# Ranking antibody variants against ZapA

The target is cell division protein ZapA from Bacteroidia.

Target sequence: MKDKDFRIHIKIDGRVYPLNINRDEEERYRKAAKIVEETISSFRKMFQDNDNQDILAMTAFQVALRYTEEQQSRDYSQFVDDIKDIKDDISDFLKEKEKK

Starting antibody Fv, with VH and VL each numbered sequentially: VH: QVQLVQSGAEVKKPGASVKVSCKASGYSITIAAIHWVRQAPGQGLEWMGWIFVPIDKTNYAQKVQGRVTMTADTSTSTAYMDLRSLRSDDTAVYYCARYDLETSSIVWGQGTTVTVSS VL: DIVMTQTPLSLSVTPGQPASISCKSSQSLVDYYGVNDLYWYLQKPGQPPQLLIYEASNRASGVPDRFSGSGSGTDFTLKISRVEAEDVGIYYCMQDRNGRFTFGQGTKVEIK

In silico complex, binder last:
Amino acid sequence: MKDKDFRIHIKIDGRVYPLNINRDEEERYRKAAKIVEETISSFRKMFQDNDNQDILAMTAFQVALRYTEEQQSRDYSQFVDDIKDIKDDISDFLKEKEKK
Amino acid sequence: QVQLVQSGAEVKKPGASVKVSCKASGYSITIAAIHWVRQAPGQGLEWMGWIFVPIDKTNYAQKVQGRVTMTADTSTSTAYMDLRSLRSDDTAVYYCARYDLETSSIVWGQGTTVTVSS
Amino acid sequence: DIVMTQTPLSLSVTPGQPASISCKSSQSLVDYYGVNDLYWYLQKPGQPPQLLIYEASNRASGVPDRFSGSGSGTDFTLKISRVEAEDVGIYYCMQDRNGRFTFGQGTKVEIK
């Protein structure tokens, strides 16, 4: 079984990049490229006085902002799960006290 | 899934101001420009401008430049459009719109009717 | 600003018949990447606009394949191969080539 035996080509900012990936991940890689390209395109329309370096830097920052927001959401979900565990532990403790 | 919910209808006199709100509800993790578009009765769509919140940058349509201010409150996920020195030809339905990268499409608010009459 | 001109402004169509709407821009809508920054919207009475076609020829998610967009540069066309009752409304072309939206005047499509 080969880990990276599937070759795809993605296009970012008008440039083509070959990648060797696992076939199971093709959709995810193409989605990532699409997100970057759509962000670049939007920023070029909005920030027509900015050079290409600025557009790419702002694109990277926006992608990073989205990543950090997703990370926050994941951390909150863990907090909710932890609260449920504490509630269950308290319920179990109270049941033990009632038996006595 | 992002939804944009706008404030209710307003009736104003000429010379007054109106402030329309646009709140993102549901999943709101994408940072993108928020556009405002209006539509006078029986007329077509007219773009008013956009705000890009991360750097507090705005771009206004020439026809409303000097009378409009677009702002946002990130803590409540709410954008605002403030139009001053209202005239009868500002009577319109005002829409907010935002690009959603998750769906690769533009999400529109339900519209806010502003009526300017003496 | 870029001026968008639609023709016709009104269509009355027998159900099942085709419809065609033209949109012309005052400047080329080809962007940095060679993509046409032209969009088609349908607005039904009392509703906000609904995206049909993006980048001149791509159908938005959930849009039936009876809708098609074509054209390049300054001349664009929306076609409906078989008009259905649910297609009634006002159709707008829109450009965002310079980040400043401008819309065509609209084409009202009715069933006759």
């Amino acid at each position: 079984m080969k880990d990276k035996d599937f070759r795809i080509h993605i296009k970012i900012d008008g440039r083509v990049y070959p990648l060797n990936i696992n076939r199971d991940e093709e959709e995810r890689y193409r989605k990532a490229a699409k997100i970057v390209e759509e962000t670049i395109s939007s920023f070029r329309k909005m920030f027509q006085d900015n050079d290409n370096q600025d557009i790419l830097a702002m694109t990277a920052f926006q992608v990073a902002l989205r990543y950090t927001e997703e990370q926050q959401s994941r951390d909150y979900s863990q907090f909710v799960d932890d609260i449920k565990d504490i509630k269950d532990d308290i319920s179990d403790f109270l049941k033990e006290k009632e038996k006595k | 899934q992002v939804q944009l919910v706008q404030s209710g209808a307003e009736v104003k006199k000429p010379g007054a101001s109106v402030k329309v709100s646009c709140k993102a509800s549901g999943y709101s993790i994408t940072i993108a420009a928020i556009h405002w578009v209006r539509q006078a009765p029986g007329q077509g769509l007219e773009w008013m401008g956009w705000i890009f919140v991360p750097i507090d940058k705005t771009n206004y349509a020439q026809k409303v430049q000097g009378r409009v201010t677009m702002t946002a409150d990130t803590s409540t996920s709410t954008a605002y459009m403030d139009l001053r020195s209202l005239r009868s030809d500002d009577t319109a339905v005002y829409y907010c719109a935002r690009y959603d990268l998750e769906t690769s499409s533009i999400v529109w608010g339900q519209g806010t009717t502003v009526t300017v009459s003496s | 600003d870029i001026v968008m001109t639609q023709t016709p402004l009104s269509l009355s169509v027998t159900p099942g018949q085709p419809a065609s709407i033209s949109c012309k821009s005052s400047q080329s809508l080809v962007d940095y990447y060679g993509v046409n920054d032209l969009y088609w919207y349908l607005q039904k009475p009392g509703q906000p606009p609904q995206l049909l076609i993006y980048e001149a020829s791509n159908r938005a998610s959930g849009v039936p394949d009876r809708f098609s967009g074509s054209g390049s540069g300054t001349d664009f066309t929306l076609k409906i191969s078989r008009v259905e009752a649910e297609d009634v409304g006002i159709y707008y072309c829109m450009q965002d080539r310079n980040g400043r939206f401008t819309f065509g005047q609209g084409t009202k499509v009715e069933i006759k």

Every structure here is modelled, and every verdict on binding is a prediction drawn from those models rather than a measurement.

## Trial 1: VH Phe52 to Val

VH Phe52, in CDR-H2, rests against a hydrophobic patch formed by ZapA Phe43, Met46 and Phe47. Against the target, the Val variant is predicted to perform on par with the starting design, which remains the incumbent, the best design so far.

Val keeps only the contact with ZapA Met46, and VL Tyr39 loses its hydrogen bond to ZapA Lys45. A smaller nonpolar side chain appears sufficient here, even though it covers less of the patch.

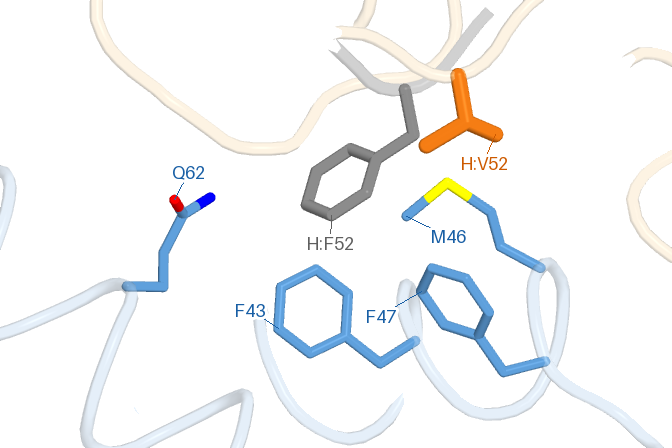
VH Phe52 to Val, with the old side chain in gray, the new one in orange, and ZapA Phe43, Met46, Phe47 and Gln62 in blue. Each close-up shows one of several predicted models, with close polar atoms joined by dashes; only those that persist from model to model count as bonds in the text.

## Trial 2: VH Glu102 to Asp

In CDR-H3, VH Glu102 forms a salt bridge with ZapA Arg66 but also lies near the like-charged ZapA Glu70. Asp keeps the charge on a shorter arm. Computed against the incumbent, the outcome is flat for binding.

Asp only grazes ZapA Lys31 and Arg66. Shortening the side chain may give up an attraction and a repulsion together, so that the two roughly cancel.

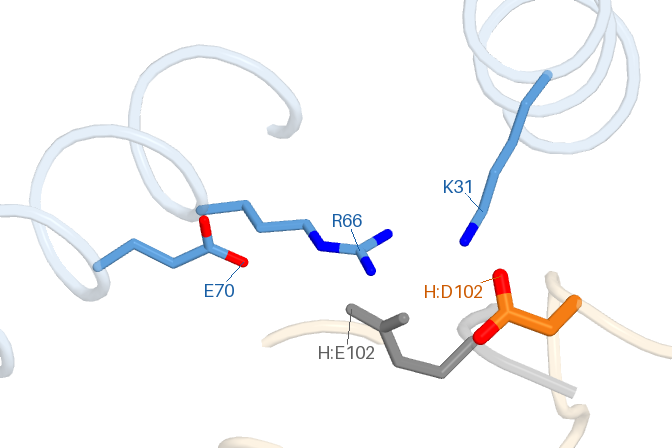
VH Glu102 to Asp, beside ZapA Lys31, Arg66 and Glu70.

## Trial 3: VL Tyr32 to Phe

VL Tyr32, in CDR-L1, leans on ZapA Arg44, and this mutation removes its hydroxyl. The Phe variant is modelled to be as good a binder as the incumbent.

The ring still meets ZapA Arg44 and also touches ZapA Asp13. Hydrogen bonds appear from VH Ser28 to ZapA Glu69 and from VL Tyr33 to ZapA Glu37, while VH Glu102 loses its salt bridge. The hydroxyl seems dispensable in this setting.

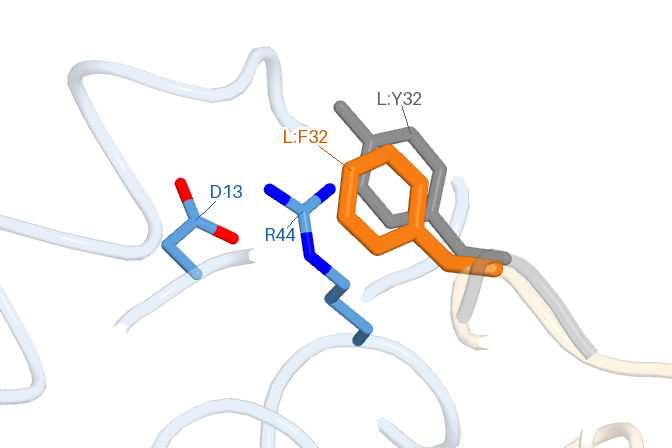
VL Tyr32 to Phe, beside ZapA Asp13 and Arg44.

## Trial 4: VH Phe52 to Asn

A polar amide now replaces the ring that covers ZapA Phe43, Met46 and Phe47. If Asn is introduced here, binding is expected to weaken, so the incumbent stands.

The variant cannot be placed reliably on the target, leaving its contacts unknown. Since the similarly sized Val is tolerated, polarity is the likelier problem: an amide sheds water at a cost that a hydrophobic patch does little to repay.

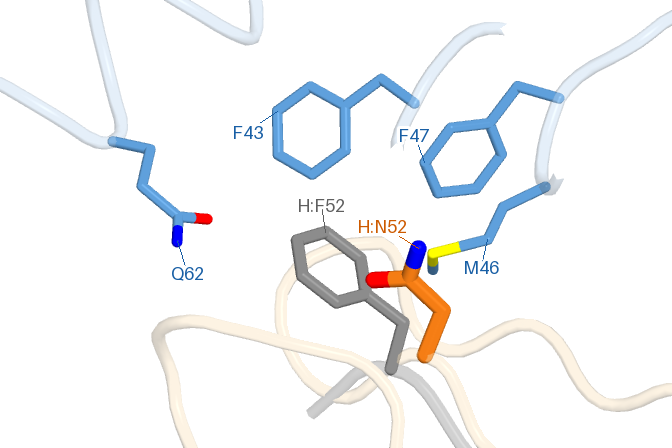
VH Phe52 to Asn, laid onto the earlier design's pose, with ZapA Phe43, Met46, Phe47 and Gln62.

## Trial 5: VH Tyr27 to Trp

VH Tyr27, in CDR-H1, makes no lasting contact with ZapA. The bulkier Trp variant probably binds about as well as the incumbent, according to the prediction.

Trp finds no steady partner either, although neighbouring VH Ser28 gains a hydrogen bond to ZapA Glu69. Extra aromatic surface presumably adds little when it does not engage the target.

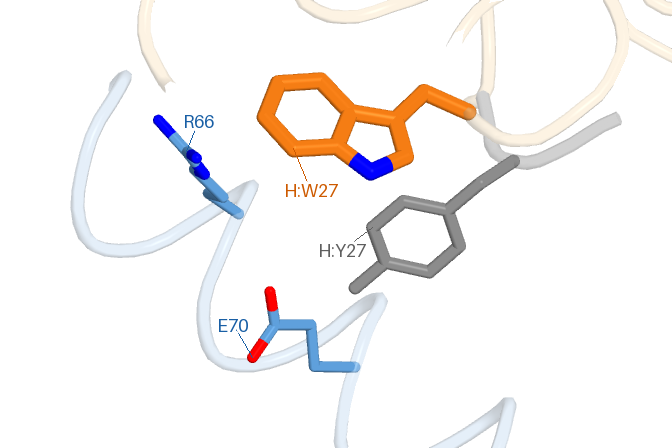
VH Tyr27 to Trp, shown with ZapA Arg66 and Glu70.

## Trial 6: VL Tyr39 to Phe and VL Gly99 to Glu

Both original residues form hydrogen bonds with ZapA Lys45: VL Tyr39 from CDR-L1, and VL Gly99 from CDR-L3, backbone to backbone. Against the target, the double variant is predicted to perform worse than the incumbent.

No dependable model of the complex emerges. Phe lacks the hydrogen-bonding hydroxyl, and Glu may crowd the closely paired backbones even though its charge suits a lysine. This trial cannot separate the two effects.

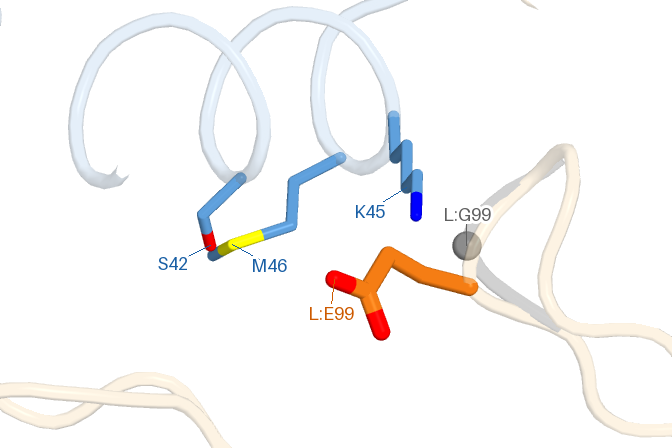
VL Gly99 to Glu, beside ZapA Ser42, Lys45 and Met46.

## Trial 7: VL Tyr32 to Asp

This mutation exchanges the ring lying against ZapA Arg44 for a short acid. Computed against the incumbent, the outcome is negative for binding.

The pose is too uncertain to show whether Asp pairs with the arginine. Because Phe is tolerated here, a broad aromatic face may matter more than an opposite charge. Nearby ZapA Asp13 could also repel the new acid.

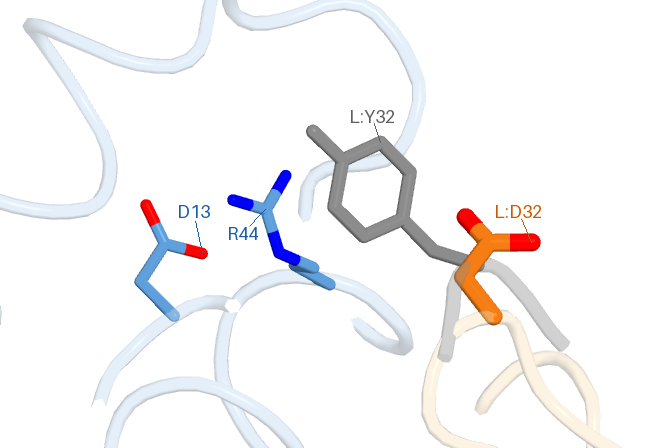
VL Tyr32 to Asp, beside ZapA Asp13 and Arg44.

## Trial 8: VH Trp50 to Tyr

VH Trp50, in CDR-H2, presses against ZapA Met46. With its smaller ring, the Tyr variant is modelled to be a worse binder than the incumbent.

Its new contacts cannot be read with confidence. Methionine often sits favourably against aromatic faces, and the wide indole may fill this space in a way that a single ring with a polar tip cannot.

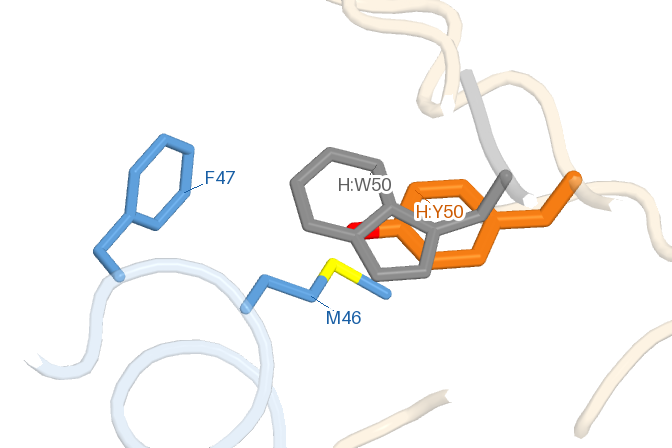
VH Trp50 to Tyr, beside ZapA Met46 and Phe47.

## Trial 9: VH Leu101 to Trp

VH Leu101, in CDR-H3, lies against ZapA Glu38. If the much larger Trp is introduced, binding is expected to stay about the same as the incumbent's.

Trp settles against ZapA Ile35 and Arg66 instead. The site seems to have room for an aromatic side chain, but this one trades partners without an evident net gain.

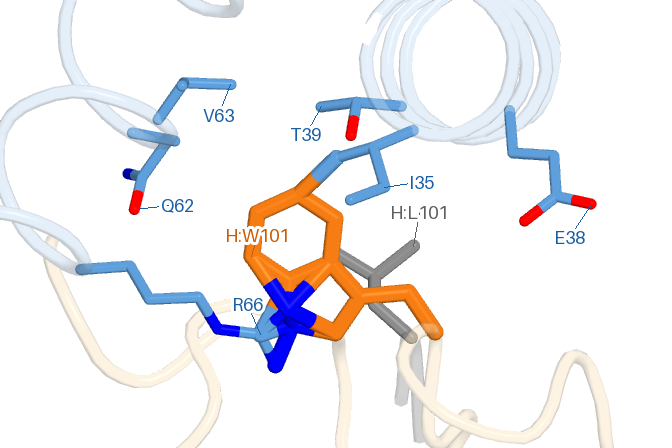
VH Leu101 to Trp, among ZapA Ile35, Glu38, Thr39 and Arg66.

## Trial 10: VH Ser28 to Asn and VL Asn98 to Pro

VH Ser28, in CDR-H1, just brushes ZapA Glu69, while VL Asn98, in CDR-L3, lightly touches ZapA Lys45 and Gln48. The prediction is that the double variant probably binds worse than the incumbent.

Its placement is unresolved, and neither mutation is tested alone. One possibility is that proline, which restricts backbone angles, distorts the loop where adjacent VL Gly99 bonds to the target.

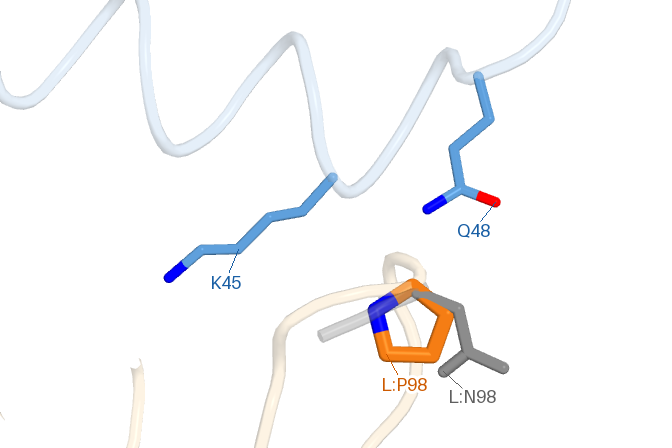
VL Asn98 to Pro, laid onto the earlier design's pose, with ZapA Lys45 and Gln48.

## Trial 11: VH Ser104 to Tyr

VH Ser104, in CDR-H3, forms hydrogen bonds with ZapA Lys34 and Glu38. Against the target, the Tyr variant is predicted to perform on par with the incumbent.

Tyr lies along the same two residues without those bonds. The added packing plausibly makes up for the lost polar interactions.

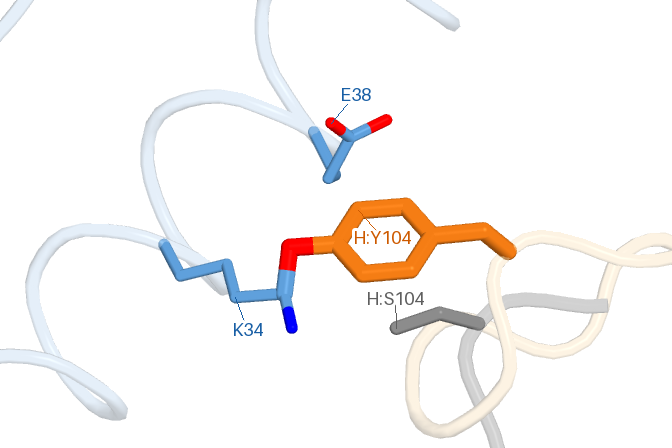
VH Ser104 to Tyr, beside ZapA Lys34 and Glu38.

## Trial 12: VH Lys57 to Arg and VH Leu101 to Phe

VH Lys57, in CDR-H2, rests on ZapA Phe47, and VH Leu101 on ZapA Glu38. Computed against the incumbent, the pair's outcome is positive for binding. Both mutations are carried forward in a new incumbent.

Arg stays on ZapA Phe47, while Phe spans ZapA Glu38 and Thr39. VH Tyr99 gains packing against ZapA Glu38 and VH Ser28 bonds to ZapA Glu69, though VH Glu102 loses its salt bridge. The flat guanidinium and phenyl groups may fit their surfaces more closely, but the credit cannot be assigned to either alone.

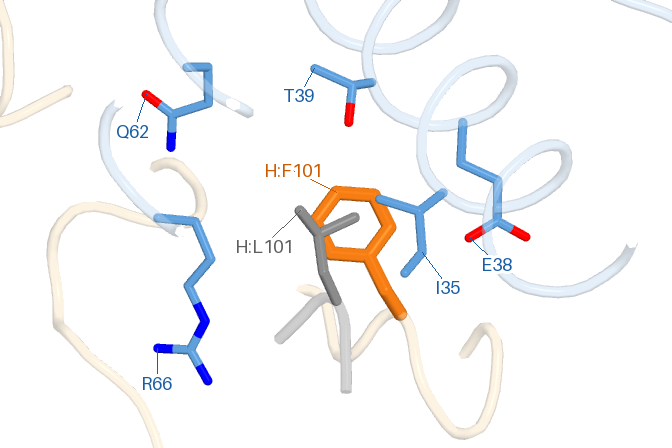
VH Leu101 to Phe, among ZapA Ile35, Glu38, Thr39, Gln62 and Arg66.

## Trial 13: VL Gly99 to Thr

A branched side chain is added to VL Gly99, whose backbone bonds to that of ZapA Lys45. The Thr variant is modelled to be a far worse binder than the incumbent.

There is no trustworthy pose to inspect. Both variants that replace this glycine lose ground, which suggests that the loop needs its small size or its unusual backbone freedom to approach the target.

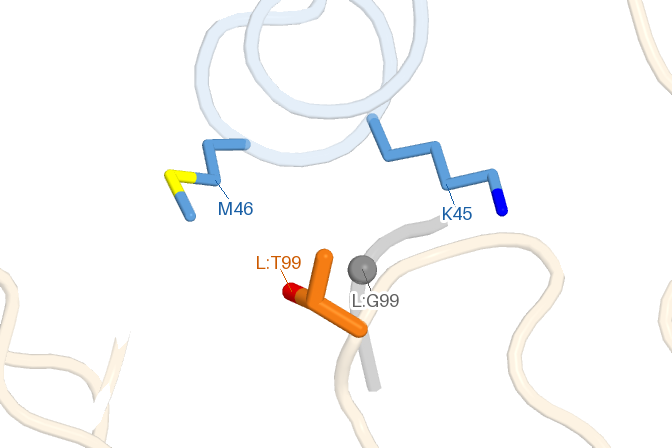
VL Gly99 to Thr, beside ZapA Lys45 and Met46.

## Trial 14: VL Tyr32 to Asn and VL Arg97 to Lys

VL Tyr32 lies against ZapA Arg44, and VL Arg97, in CDR-L3, has a backbone hydrogen bond with ZapA Gln48. If both mutations are introduced, binding is expected to weaken, so neither is kept.

Asn has no stable contact, and Lys only skims ZapA Lys45 and Gln48. VL Tyr33 picks up packing against ZapA Arg44. Losing the ring at VL position 32 is a plausible cause, consistent with trial 7, but the lost hydrogen bond may also contribute.

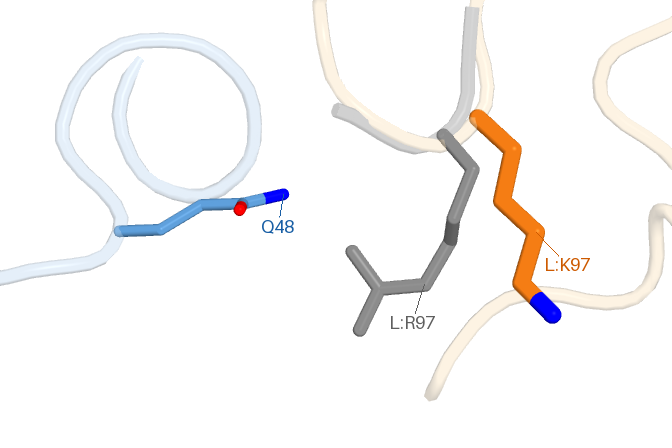
VL Arg97 to Lys, beside ZapA Gln48.

## Trial 15: VH Ile31 to Gly

In the incumbent, VH Ile31 of CDR-H1 has a backbone hydrogen bond with ZapA Gln62 and leans on ZapA Arg66. By prediction, the Gly variant probably binds better, and it becomes the incumbent.

Gly itself scarcely reaches ZapA Gln62, but contacts shift elsewhere. VH Tyr99 gives up its hydrogen bond to ZapA Glu38 to bond with and rest against ZapA Ser42, which also gains a backbone hydrogen bond with VH Phe101. VH Thr30 loses its backbone bond to ZapA Gln62, and VH Phe52 leaves ZapA Met46. The benefit seems indirect: removing bulk may let CDR-H3 seat differently against the target helix.

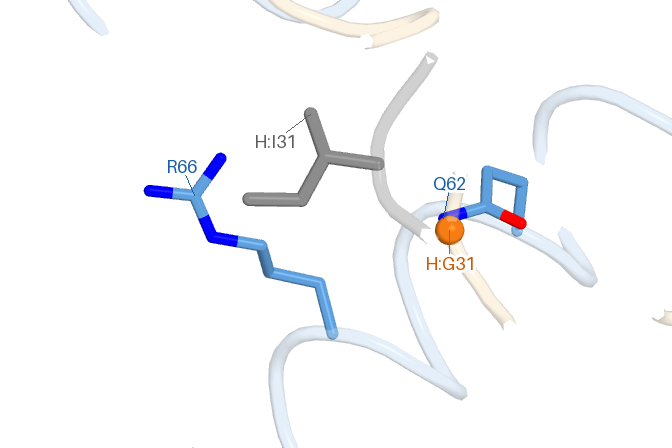
VH Ile31 to Gly, beside ZapA Gln62 and Arg66.

## Trial 16: VH Tyr99 to Asp

VH Tyr99, in CDR-H3, now bonds to ZapA Ser42 and lies against both it and ZapA Met46. Against the target, the Asp variant is predicted to perform on par with the incumbent, so Tyr stays.

Asp makes no persistent contact. However, VH Thr30 and Gly31 gain backbone hydrogen bonds to ZapA Arg66, and the backbones of VH Phe101 and ZapA Thr39 pair up. These bonds may offset the missing ring.

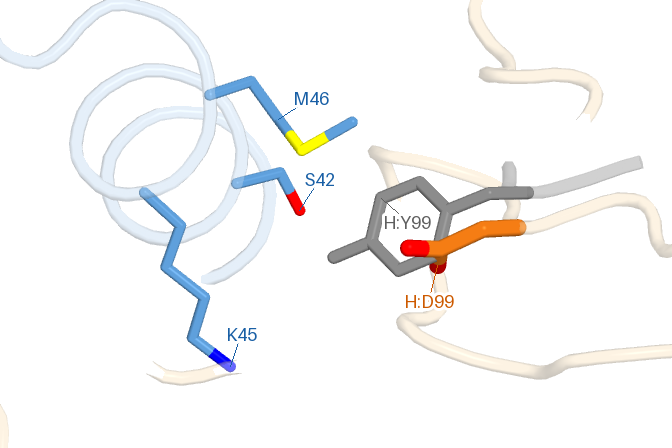
VH Tyr99 to Asp, shown with ZapA Ser42, Lys45 and Met46.

## Trial 17: VH Arg57 to Tyr

An uncharged ring replaces the arginine resting on ZapA Phe47. Computed against the incumbent, the outcome is flat for binding, and Arg is retained.

Tyr covers the same target residue. A flat packing surface therefore seems to serve here with or without a positive charge.

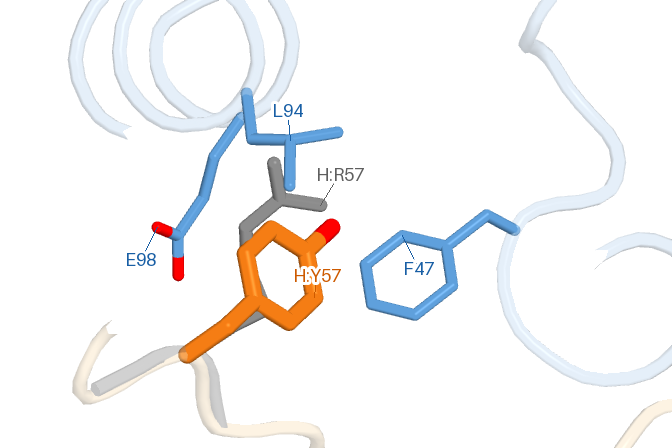
VH Arg57 to Tyr, with the old binder laid onto the new pose, near ZapA Phe47, Leu94 and Glu98.

## Trial 18: VL Tyr33 to Arg

VL Tyr33, in CDR-L1, forms a hydrogen bond with ZapA Glu37 and sits against both it and ZapA Ser41. The Arg variant is modelled to be a better binder than the incumbent and takes its place.

Arg keeps the packing against ZapA Glu37, forms a salt bridge with ZapA Glu38 and bonds to ZapA Ser41. VL Tyr32 gains packing and a hydrogen bond with ZapA Glu37, and VH Arg57 bonds to ZapA Asn50. A long, positive side chain likely suits this acidic stretch because it can lie along the helix while pairing its charge.

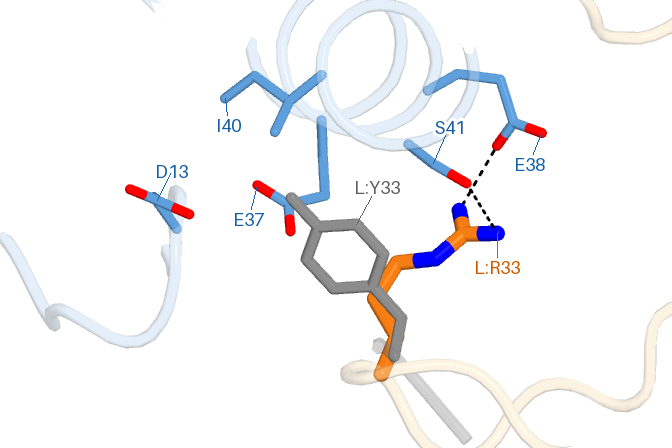
VL Tyr33 to Arg, among ZapA Asp13, Glu37, Glu38, Ile40 and Ser41.

## The best design and what ZapA wants from a binder

The top-ranked design carries VH Ile31 to Gly, VH Lys57 to Arg, VH Leu101 to Phe and VL Tyr33 to Arg. It is predicted to bind far better than the start, and its interface is modelled with confidence.

Its sequence: VH: QVQLVQSGAEVKKPGASVKVSCKASGYSITGAAIHWVRQAPGQGLEWMGWIFVPIDRTNYAQKVQGRVTMTADTSTSTAYMDLRSLRSDDTAVYYCARYDFETSSIVWGQGTTVTVSS VL: DIVMTQTPLSLSVTPGQPASISCKSSQSLVDYRGVNDLYWYLQKPGQPPQLLIYEASNRASGVPDRFSGSGSGTDFTLKISRVEAEDVGIYYCMQDRNGRFTFGQGTKVEIK

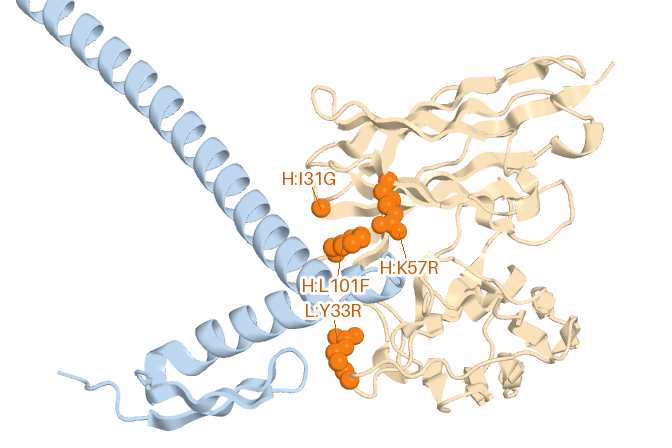
The whole final complex, with ZapA in pale blue, the binder in pale orange and the side chains that differ from the start as orange spheres.

The predictions favor a largely nonpolar cover over ZapA Phe43, Met46 and Phe47. VH Ala33, Trp50, Phe52 and Ile55 supply it, joined in the final model by VH Phe101, which also has a backbone bond to ZapA Ser42. Trp is preferred to Tyr at VH position 50, Phe or Val serves at VH position 52, and Arg or Tyr at VH position 57.

Around that patch, the models favor complementary charges. VL Asp37 and Asp96 pair with ZapA Lys45, VL Arg33 with ZapA Glu38, and VH Asp100 and Glu102 with ZapA Arg66, although the VH Glu102 bridge comes and goes across the series. Like charges remain close between VH Arg98 and ZapA Arg66 and between VL Glu55 and ZapA Glu38, and no trial tests either pair.

For shape, the predictions favor an aromatic ring at VL position 32, Gly over Ile at VH position 31, and especially Gly at VL position 99. Extra bulk at VH positions 27 and 104 brings no computed gain. The changes they argue against are a small polar residue at VH position 52 or VL position 32, a smaller ring at VH position 50, and a side chain added where VL Gly99 meets the backbone of ZapA Lys45.